The starting design is an antibody Fv modelled against a largely helical face of a DUF982 domain-containing protein from the Rhizobium/Agrobacterium group.

Target: MSVVVTTSASWRAPVLIRIGFGSSEAVRSPSEALDYLVERWPREVGDHHKIALHKCLVATTGAIPVEVAREAFISAAIEAYVLA

Starting design: VH: QVQLVQSGAEVKKPGASVKVSCKASGYTSRYYFIHWVRQAPGQGLEWMGETFTVTGETTYNEKFKGKATMTRDTSTSTAYMELSSLRSEDTAVYYCTILDLLGSFKFYWGQGTLVTVSS VL: DIVMTQTPLSLSVTPGQPASISCRSSQSFEEHLDFILLEWYLQKPGQSPKLLIYKVSNRASGVPDRFSGSGSGTDFTLKISRVEAEDVGVYYCFQGTHNPPTFGQGTKLEIK

Co-folded model of the target and the binder:
């Protein structure tokens, strides 16, 4: 497998999410979003989950604007009922 | 260029199991979904389930829960589908496909594996 | 589950003439971020399915430009501007946007 050069460029505004009953958590970049989408997302993944994985991953390579990934992440968070 | 190579054709008796492998090569990311699709003789294509290769999490078509078990080995870039308690109606060509999340976001297909179940 | 309905199920075409295959989904696809995992495949007799069109309208590598895809919402179309003998086979539409991914029932194209 090739190693993809990634960036951790931040969003202008974080996305606030809440998983479970804890405090909301700020997600500030596509790479942080990937951590949530892969490791912490509700198990019944939906249509927008795949889109968010794709857009966030591609954004980490610099191929698309990070704000495009932010919109995709918000849609996945709404779908998963985790948007705070 | 993404390539999927599946294990060879199998002939099995009713009640046996079979494990089909699918080795992926030529892609740039470990982020992908492996899907399994079957095509019974003279029939259309039927989605069986998917595995997200990073986590190993699998989602099954309800029709195949209990029949199919899908796993993967990240060290070899190989996915597996095991079919248990084979019956004659399990005779089909089984395809693996991947959705490459980093690349062009399209599906790539293996060559298919014919599983024949006969008495 | 999303039902993908193809019409027609069978098509006989004189070589050199156009062909059109429709695929209708039971639920609309959101055009969010220009992203719809809708694909068209051709399965020639005795072969594996081969990708023709991905993301509604993108031709796969090596696919002749006489093949084109279009559509939005619930209605999607594969067009062949001039059918050739090598185009014989069964055409499937496929959606991967909604879980579970589903295929249309297929359209058999024959040369008249």
């Amino acid at each position: 497998m090739s190693v993809v050069v990634t960036t951790s460029a931040s969003w202008r505004a974080p996305v606030l999410i809440r998983i479970g009953f804890g405090s909301s958590e700020a997600v500030r970049s596509p790479s942080e979003a990937l951590d949530y989408l892969v490791e912490r997302w509700p198990r019944e993944v939906g249509d927008h989950h795949k889109i968010a994985l794709h857009k966030c991953l591609v954004a980490t390579t610099g191929a698309i604007p990070v704000e495009v990934a932010r919109e995709a992440f918000i849609s996945a968070a709404i779908e998963a009922y985790v948007l705070a | 260029q993404v390539q999927l190579v599946q294990s060879g054709a199998e002939v099995k008796k009713p009640g046996a199991s079979v494990k089909v492998s699918c080795k992926a090569s030529g892609y740039t990311s470990r982020y992908y979904f492996i899907h399994w699709v079957r095509q019974a003789p003279g029939q259309g294509l039927e989605w069986m389930g998917e595995t997200f290769t990073v986590t190993g999490e699998t989602t099954y078509n309800e029709k195949f829960k209990g029949k199919a078990t899908m796993t993967r080995d990240t060290s070899t870039s190989t996915a597996y589908m095991e079919l248990s308690s084979l019956r004659s109606e399990d005779t089909a060509v089984y395809y693996c496909t991947i959705l490459d999340l980093l690349g062009s976001f399209k599906f790539y297909w293996g060559q298919g594996t014919l599983v024949t179940v006969s008495s | 589950d999303i039902v993908m309905t193809q019409t027609p199920l069978s098509l006989s075409v004189t070589p050199g003439q156009p062909a059109s295959i429709s695929c209708r989904s039971s639920q609309s696809f959101e055009e969010h971020l220009d992203f719809i995992l809708l694909e068209w495949y051709l399965q020639k007799p005795g072969q594996s399915p081969k990708l023709l069109i991905y993301k509604v309208s993108n031709r796969a590598s090596g696919v002749p430009d006489r093949f084109s895809g279009s559509g939005s919402g619930t209605d999607f179309t594969l067009k062949i501007s001039r059918v050739e003998a090598e185009d014989v086979g069964v055409y499937y539409c496929f959606q991967g946007t909604h879980n579970p991914p589903t295929f249309g029932q297929g359209t058999k194209l024959e040369i008249k």

Binder residues are marked heavy or light and numbered sequentially along each chain. Heavy Tyr31, Phe33, Phe52, Leu101, Leu102 and Phe105 cover the target helix from Lys50 to Leu57. Heavy Glu50 and Glu57 form salt bridges with target Lys50 and Arg43, while light His98 and Asn99 hydrogen-bond to target Asp47. All structures and binding effects here are computed by a model, not measured.

The first candidate combines heavy Arg30→Tyr, light Phe35→Asp and light His98→Tyr, and predicted binding is greatly reduced. The model cannot place it reliably. Light Phe35 lies against target Ile51, a nonpolar partner ill suited to a carboxylate, though any of the replacements could be responsible.

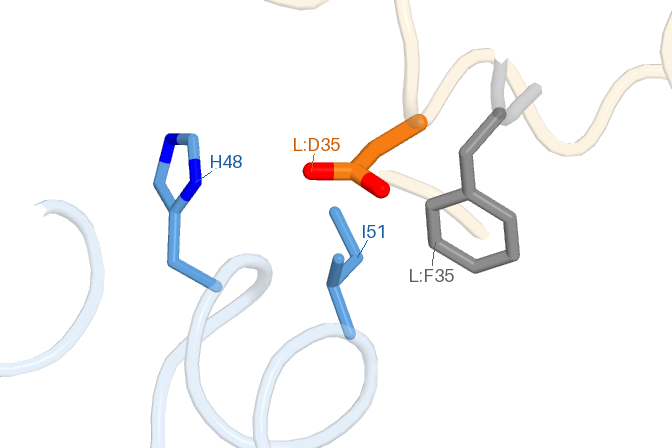
Light Phe35→Asp overlaid on the earlier pose near target His48 and Ile51, with the old side chain gray, the new orange and target residues blue. Throughout, dashed lines are the polar contacts of just the one model drawn; the text goes by what most predictions agree on, which may be fewer bonds.

Heavy Thr28→Trp reduces predicted binding. The threonine has no stable target contact and the candidate's pose is uncertain, so contacts do not explain the loss.

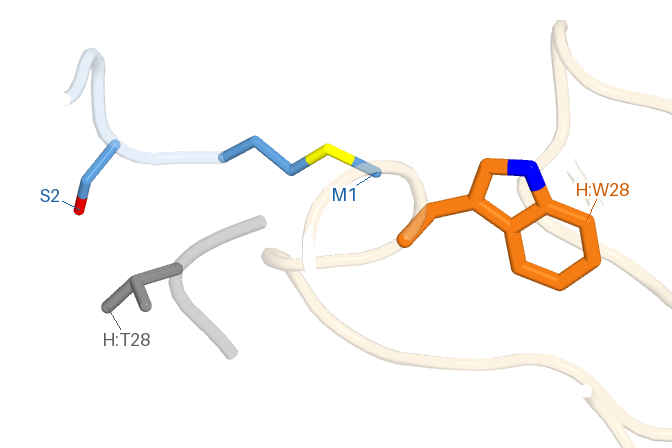
Heavy Thr28→Trp overlaid on the earlier pose near target Met1 and Ser2.

With heavy Phe52→Ser and light Leu33→Tyr, predicted binding is reduced and no reliable pose emerges. Serine may be too small and polar to cover target Leu53 as the ring does. Light Leu33 has no persistent contact at this stage.

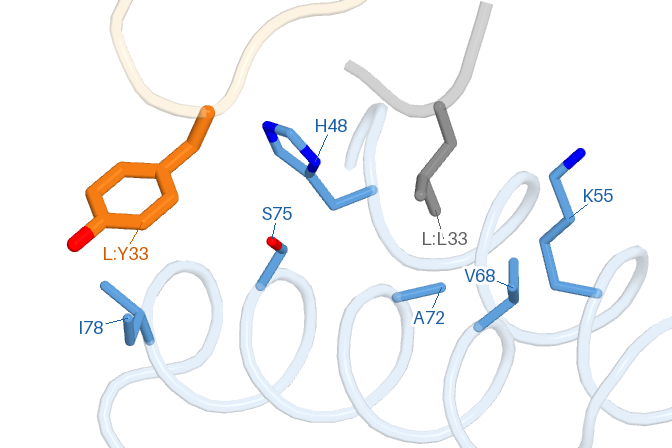
Light Leu33→Tyr overlaid on the earlier pose near target Lys55, Val68 and Ala72.

Heavy Ser29→Leu, Tyr31→Leu and Phe33→Tyr together reduce predicted binding. The original heavy Tyr31 rests on target Leu57, and heavy Phe33 on target Lys50 and Leu53. With the new placement uncertain, the cause stays open.

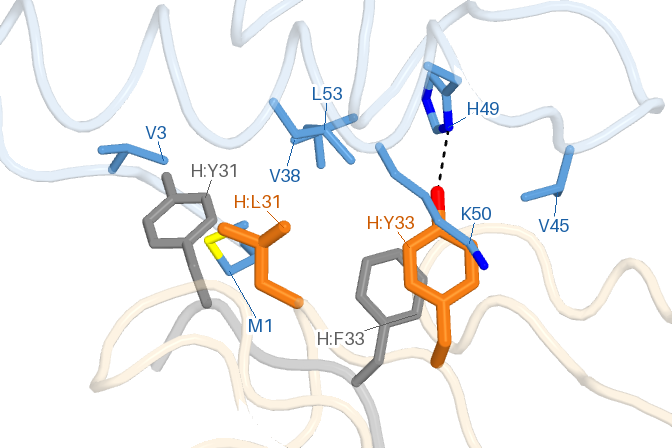
Heavy Phe33→Tyr and Tyr31→Leu near target Val38, Lys50 and Leu53.

For heavy Tyr27→Lys, light Leu33→Gly and light His98→Phe, predicted binding is reduced, again without a dependable pose. Only the histidine has a steady target contact to lose, and phenylalanine cannot supply its side-chain hydrogen bonding toward target Asp47.

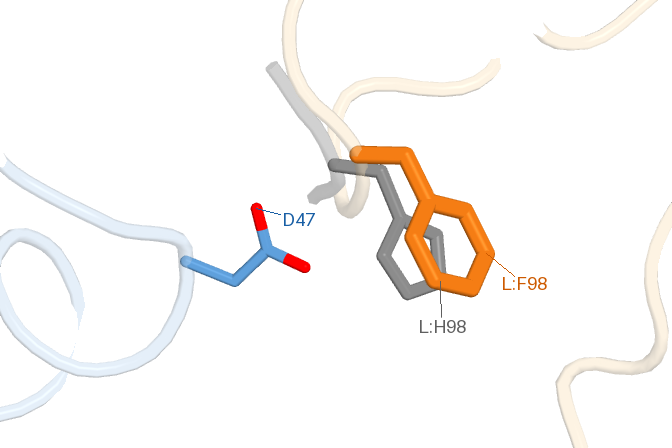
Light His98→Phe overlaid on the earlier pose beside target Asp47.

Heavy Leu102→Phe reduces predicted binding. The leucine sits against target Leu57, where a larger, rigid ring may fit poorly, although the pose is too uncertain to show this.

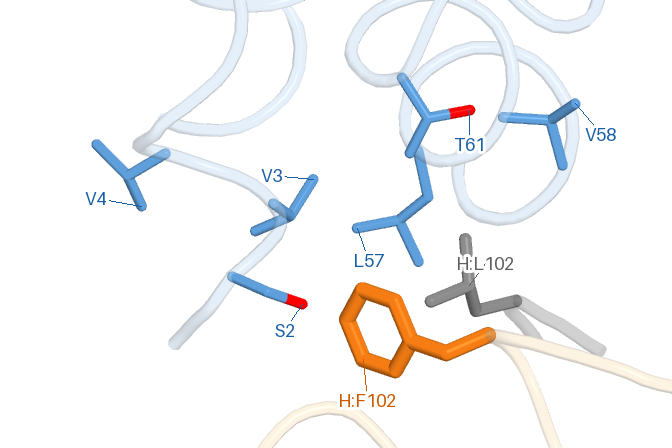
Heavy Leu102→Phe near target Leu57, Val58 and Thr61.

Pairing heavy Thr55→Leu with heavy Phe105→Met leaves predicted binding reduced. The original side chains meet target Val38 and His54, respectively. Their replacements cannot be placed with confidence, and their effects cannot be separated.

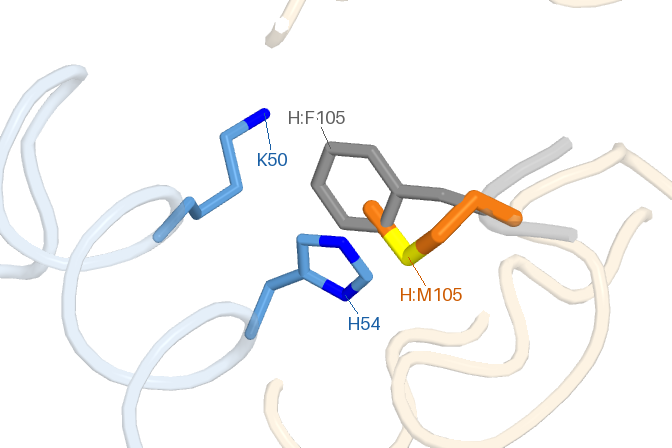
Heavy Phe105→Met near target Lys50 and His54.

With heavy Phe33→Tyr, heavy Thr55→Asn and light His32→Phe, predicted binding is improved. Heavy Tyr33 keeps the ring contacts with target Lys50 and Leu53, and heavy Asn55 hydrogen-bonds to the backbone of target Val38. Light Phe32 lies against target Asp47, His48 and Ile51, where histidine had no lasting contact. Heavy Leu99 also reaches target Lys50. The added polar bond and buried surface may both help, and this candidate becomes the running best.

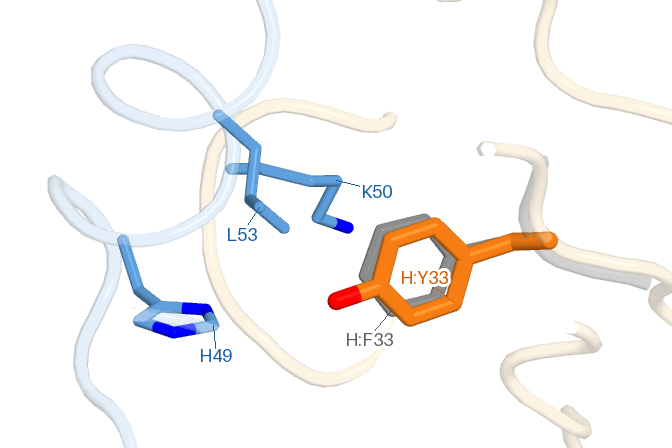
Heavy Phe33→Tyr beside target His49, Lys50 and Leu53.

Heavy Glu57→Phe with heavy Ser104→Leu improves predicted binding, and both are carried forward. The salt bridge to target Arg43 gives way to a ring lying against that residue, plausibly suiting arginine's flat charged end and nonpolar stem. Heavy Asn55 settles closer against target Val38. Neither side chain at heavy 104 makes a steady contact here, so its share is unknown.

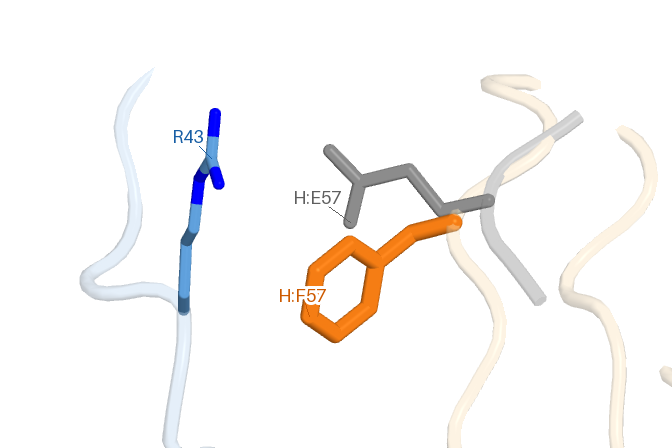
Heavy Glu57→Phe beside target Arg43.

After heavy Glu50→Gly and Phe57→Trp, predicted binding is essentially unchanged, and the running best stands. Tryptophan spreads over target Pro42, Arg43 and Val45, and light Thr97 gains a backbone hydrogen bond to target Lys50. However, the salt bridge to that lysine disappears and heavy Asn55 loosens against target Val38. Gains and losses may cancel.

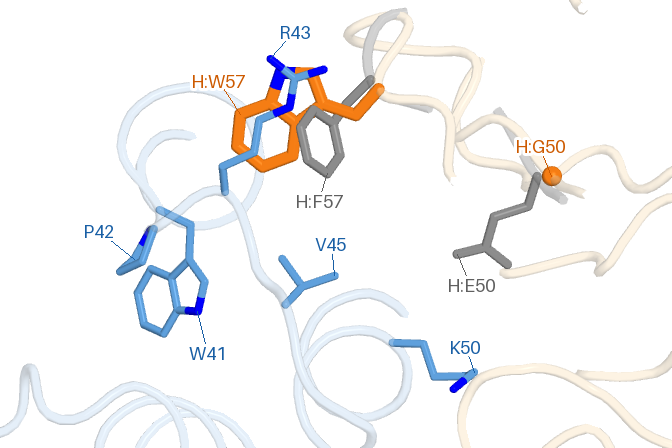
Heavy Phe57→Trp and Glu50→Gly near target Pro42, Arg43, Val45 and Lys50.

Heavy Phe105→Asn improves predicted binding and joins the running best. The ring's contact with target His54 goes, asparagine makes no stable one, and heavy Phe52 loses touch with target Val38. The contacts do not account for the gain.

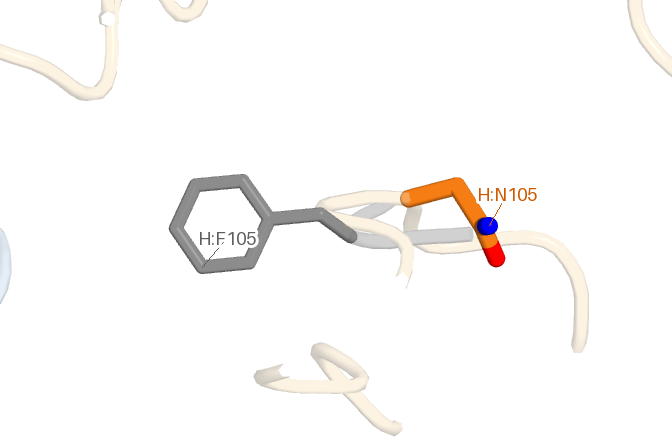
Heavy Phe105→Asn, with the old binder overlaid on the new pose.

With heavy Leu101→Gly, predicted binding is sharply reduced. Leucine covers target Leu53, His54 and Leu57 while its backbone hydrogen-bonds to His54, whereas glycine only grazes target Lys50. Heavy Leu102 takes over the hydrogen bond but leaves target Leu57 and Val58, and heavy Leu104 leaves target His54. This suggests that heavy Leu101 both covers the helix and positions the CDR-H3 loop.

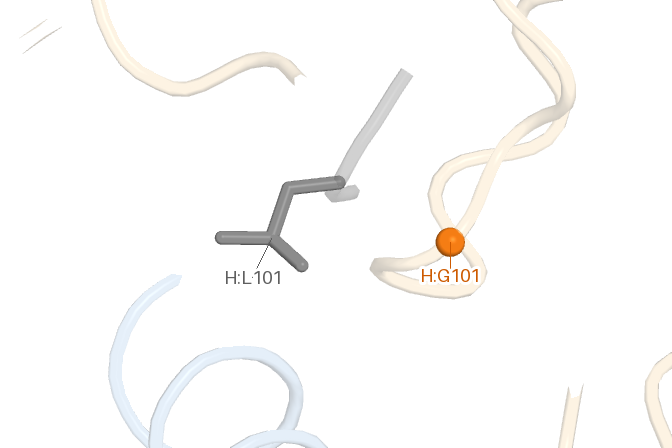
Heavy Leu101→Gly, with the old binder overlaid on the new pose.

Heavy Phe52→Leu and light Glu31→Leu yield improved predicted binding and a new running best. Heavy Leu52 still meets target Leu53, while light 31 has no steady contact before or after. Heavy Phe57 extends to target Trp41 and Pro42, and light Phe32 to target Ala72. Heavy Leu101 loses target Leu57, and light Asp34 loses a salt bridge to target Lys55. A small reseating that favors the aromatic contacts may explain the gain.

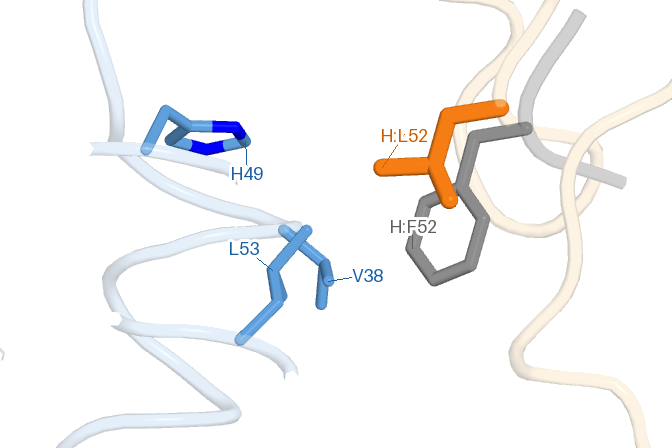
Heavy Phe52→Leu beside target Val38, His49 and Leu53.

Combining heavy Leu101→Gly, light Phe35→Tyr and light Leu37→Asn greatly reduces predicted binding. Glycine only brushes target His54, and CDR-H3 rearranges its contacts. Light Tyr35 keeps target Ile51 and His54 but loses Lys50, which light 37 also stops grazing. Since the glycine was costly alone, little can be concluded about the light replacements.

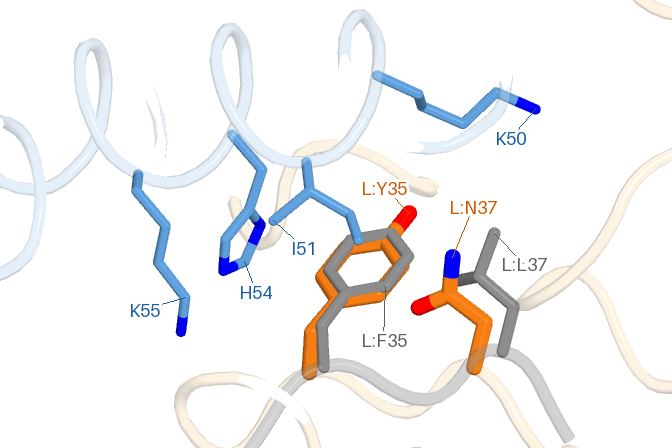
Light Phe35→Tyr and Leu37→Asn near target Lys50, Ile51, His54 and Lys55.

Under heavy Tyr31→His, Glu50→Asp and Leu102→Arg, predicted binding is strongly reduced and no trustworthy pose remains. Heavy Tyr31 covers target Leu34 and Leu57, and heavy Leu102 covers target Leu57 and Val58, so polar replacements may suit this patch poorly. The shorter aspartate may also struggle to reach target Lys50.

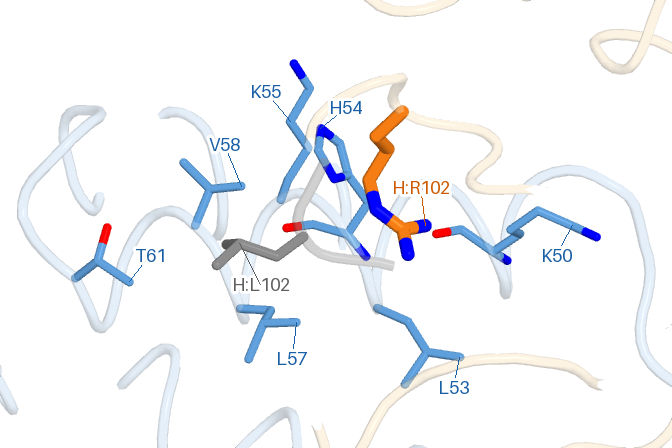
Heavy Leu102→Arg overlaid on the earlier pose near target His54, Leu57 and Val58.

Heavy Tyr33→Phe with light Leu33→Ile reduces predicted binding. The heavy ring still meets target Lys50, although several nearby heavy contacts lapse. In the running best, light Leu33 nestles against target Val68, Glu71 and Ala72, with a backbone hydrogen bond to target Lys55. Isoleucine keeps none of these, perhaps because it branches closer to the backbone, but the lost heavy hydroxyl may also matter.

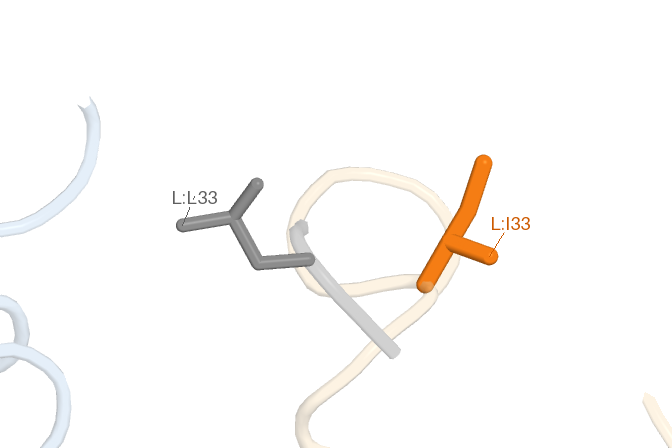
Light Leu33→Ile, with the old binder overlaid on the new pose.

Heavy Tyr33→Gly leaves predicted binding much reduced. Its contact with target Lys50 vanishes, as do those of heavy Leu52 with target Leu53, heavy Leu101 with target His54, and light Phe32 with target Ala72. The ring appears to brace the wider interface.

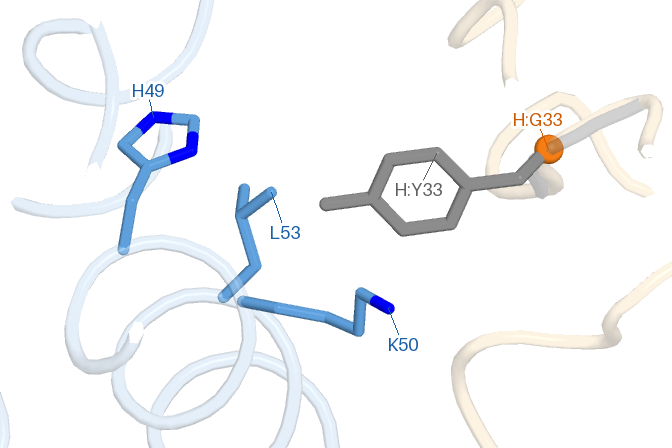
Heavy Tyr33→Gly beside target His49, Lys50 and Leu53.

With heavy Asn55→Gln and light Phe32→Leu, predicted binding is reduced. The longer glutamine still touches target Val38 but misses its backbone hydrogen bond. Light Leu32 holds none of the ring's contacts with target His48, Ile51, Ala72 and Ser75, and light Leu33 slips off target Val68. Either replacement could contribute.

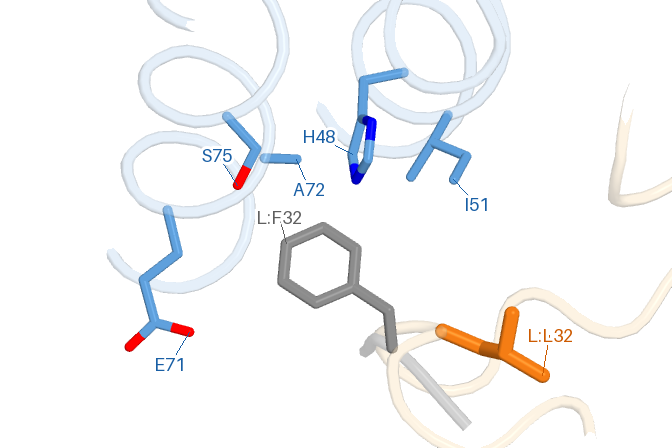
Light Phe32→Leu near target His48, Ile51, Ala72 and Ser75.

The best design overall carries heavy Phe33→Tyr, Phe52→Leu, Thr55→Asn, Glu57→Phe, Ser104→Leu and Phe105→Asn, plus light Glu31→Leu and His32→Phe. Its predicted binding is greatly improved over the start, and its interface is modelled with confidence.

Final design: VH: QVQLVQSGAEVKKPGASVKVSCKASGYTSRYYYIHWVRQAPGQGLEWMGETLTVNGFTTYNEKFKGKATMTRDTSTSTAYMELSSLRSEDTAVYYCTILDLLGLNKFYWGQGTLVTVSS VL: DIVMTQTPLSLSVTPGQPASISCRSSQSFELFLDFILLEWYLQKPGQSPKLLIYKVSNRASGVPDRFSGSGSGTDFTLKISRVEAEDVGVYYCFQGTHNPPTFGQGTKLEIK

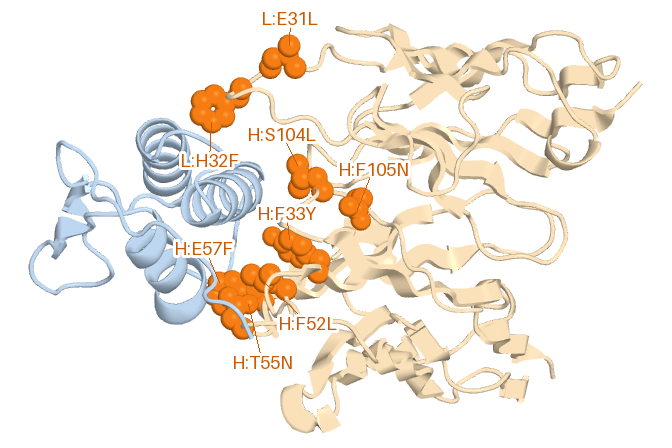
The final complex, with the target pale blue, the binder pale orange and side chains that differ from the start as orange spheres.

For this target, the predictions favor close nonpolar cover of the helix from Lys50 to Val58. Single replacements support a ring at heavy 33 and leucine at heavy 101 and 102, along with asparagine over phenylalanine at heavy 105. Evidence from combined replacements is less direct. It favors aromatics at heavy 57 for the target's Trp41–Val45 loop and at light 32 and 35 around target Ile51, with leucine at heavy 52 for target Leu53 and at light 33 for target Val68 and Ala72.

The favored design also keeps polar partners: heavy Asn55 for the target Val38 backbone, heavy Glu50 for target Lys50, and light His98 and Asn99 for target Asp47. The predictions argue most clearly against glycine at heavy 33 or 101, and also against phenylalanine at heavy 102 and tryptophan at heavy 28. More tentatively, they disfavor charges facing target Ile51 or Leu57.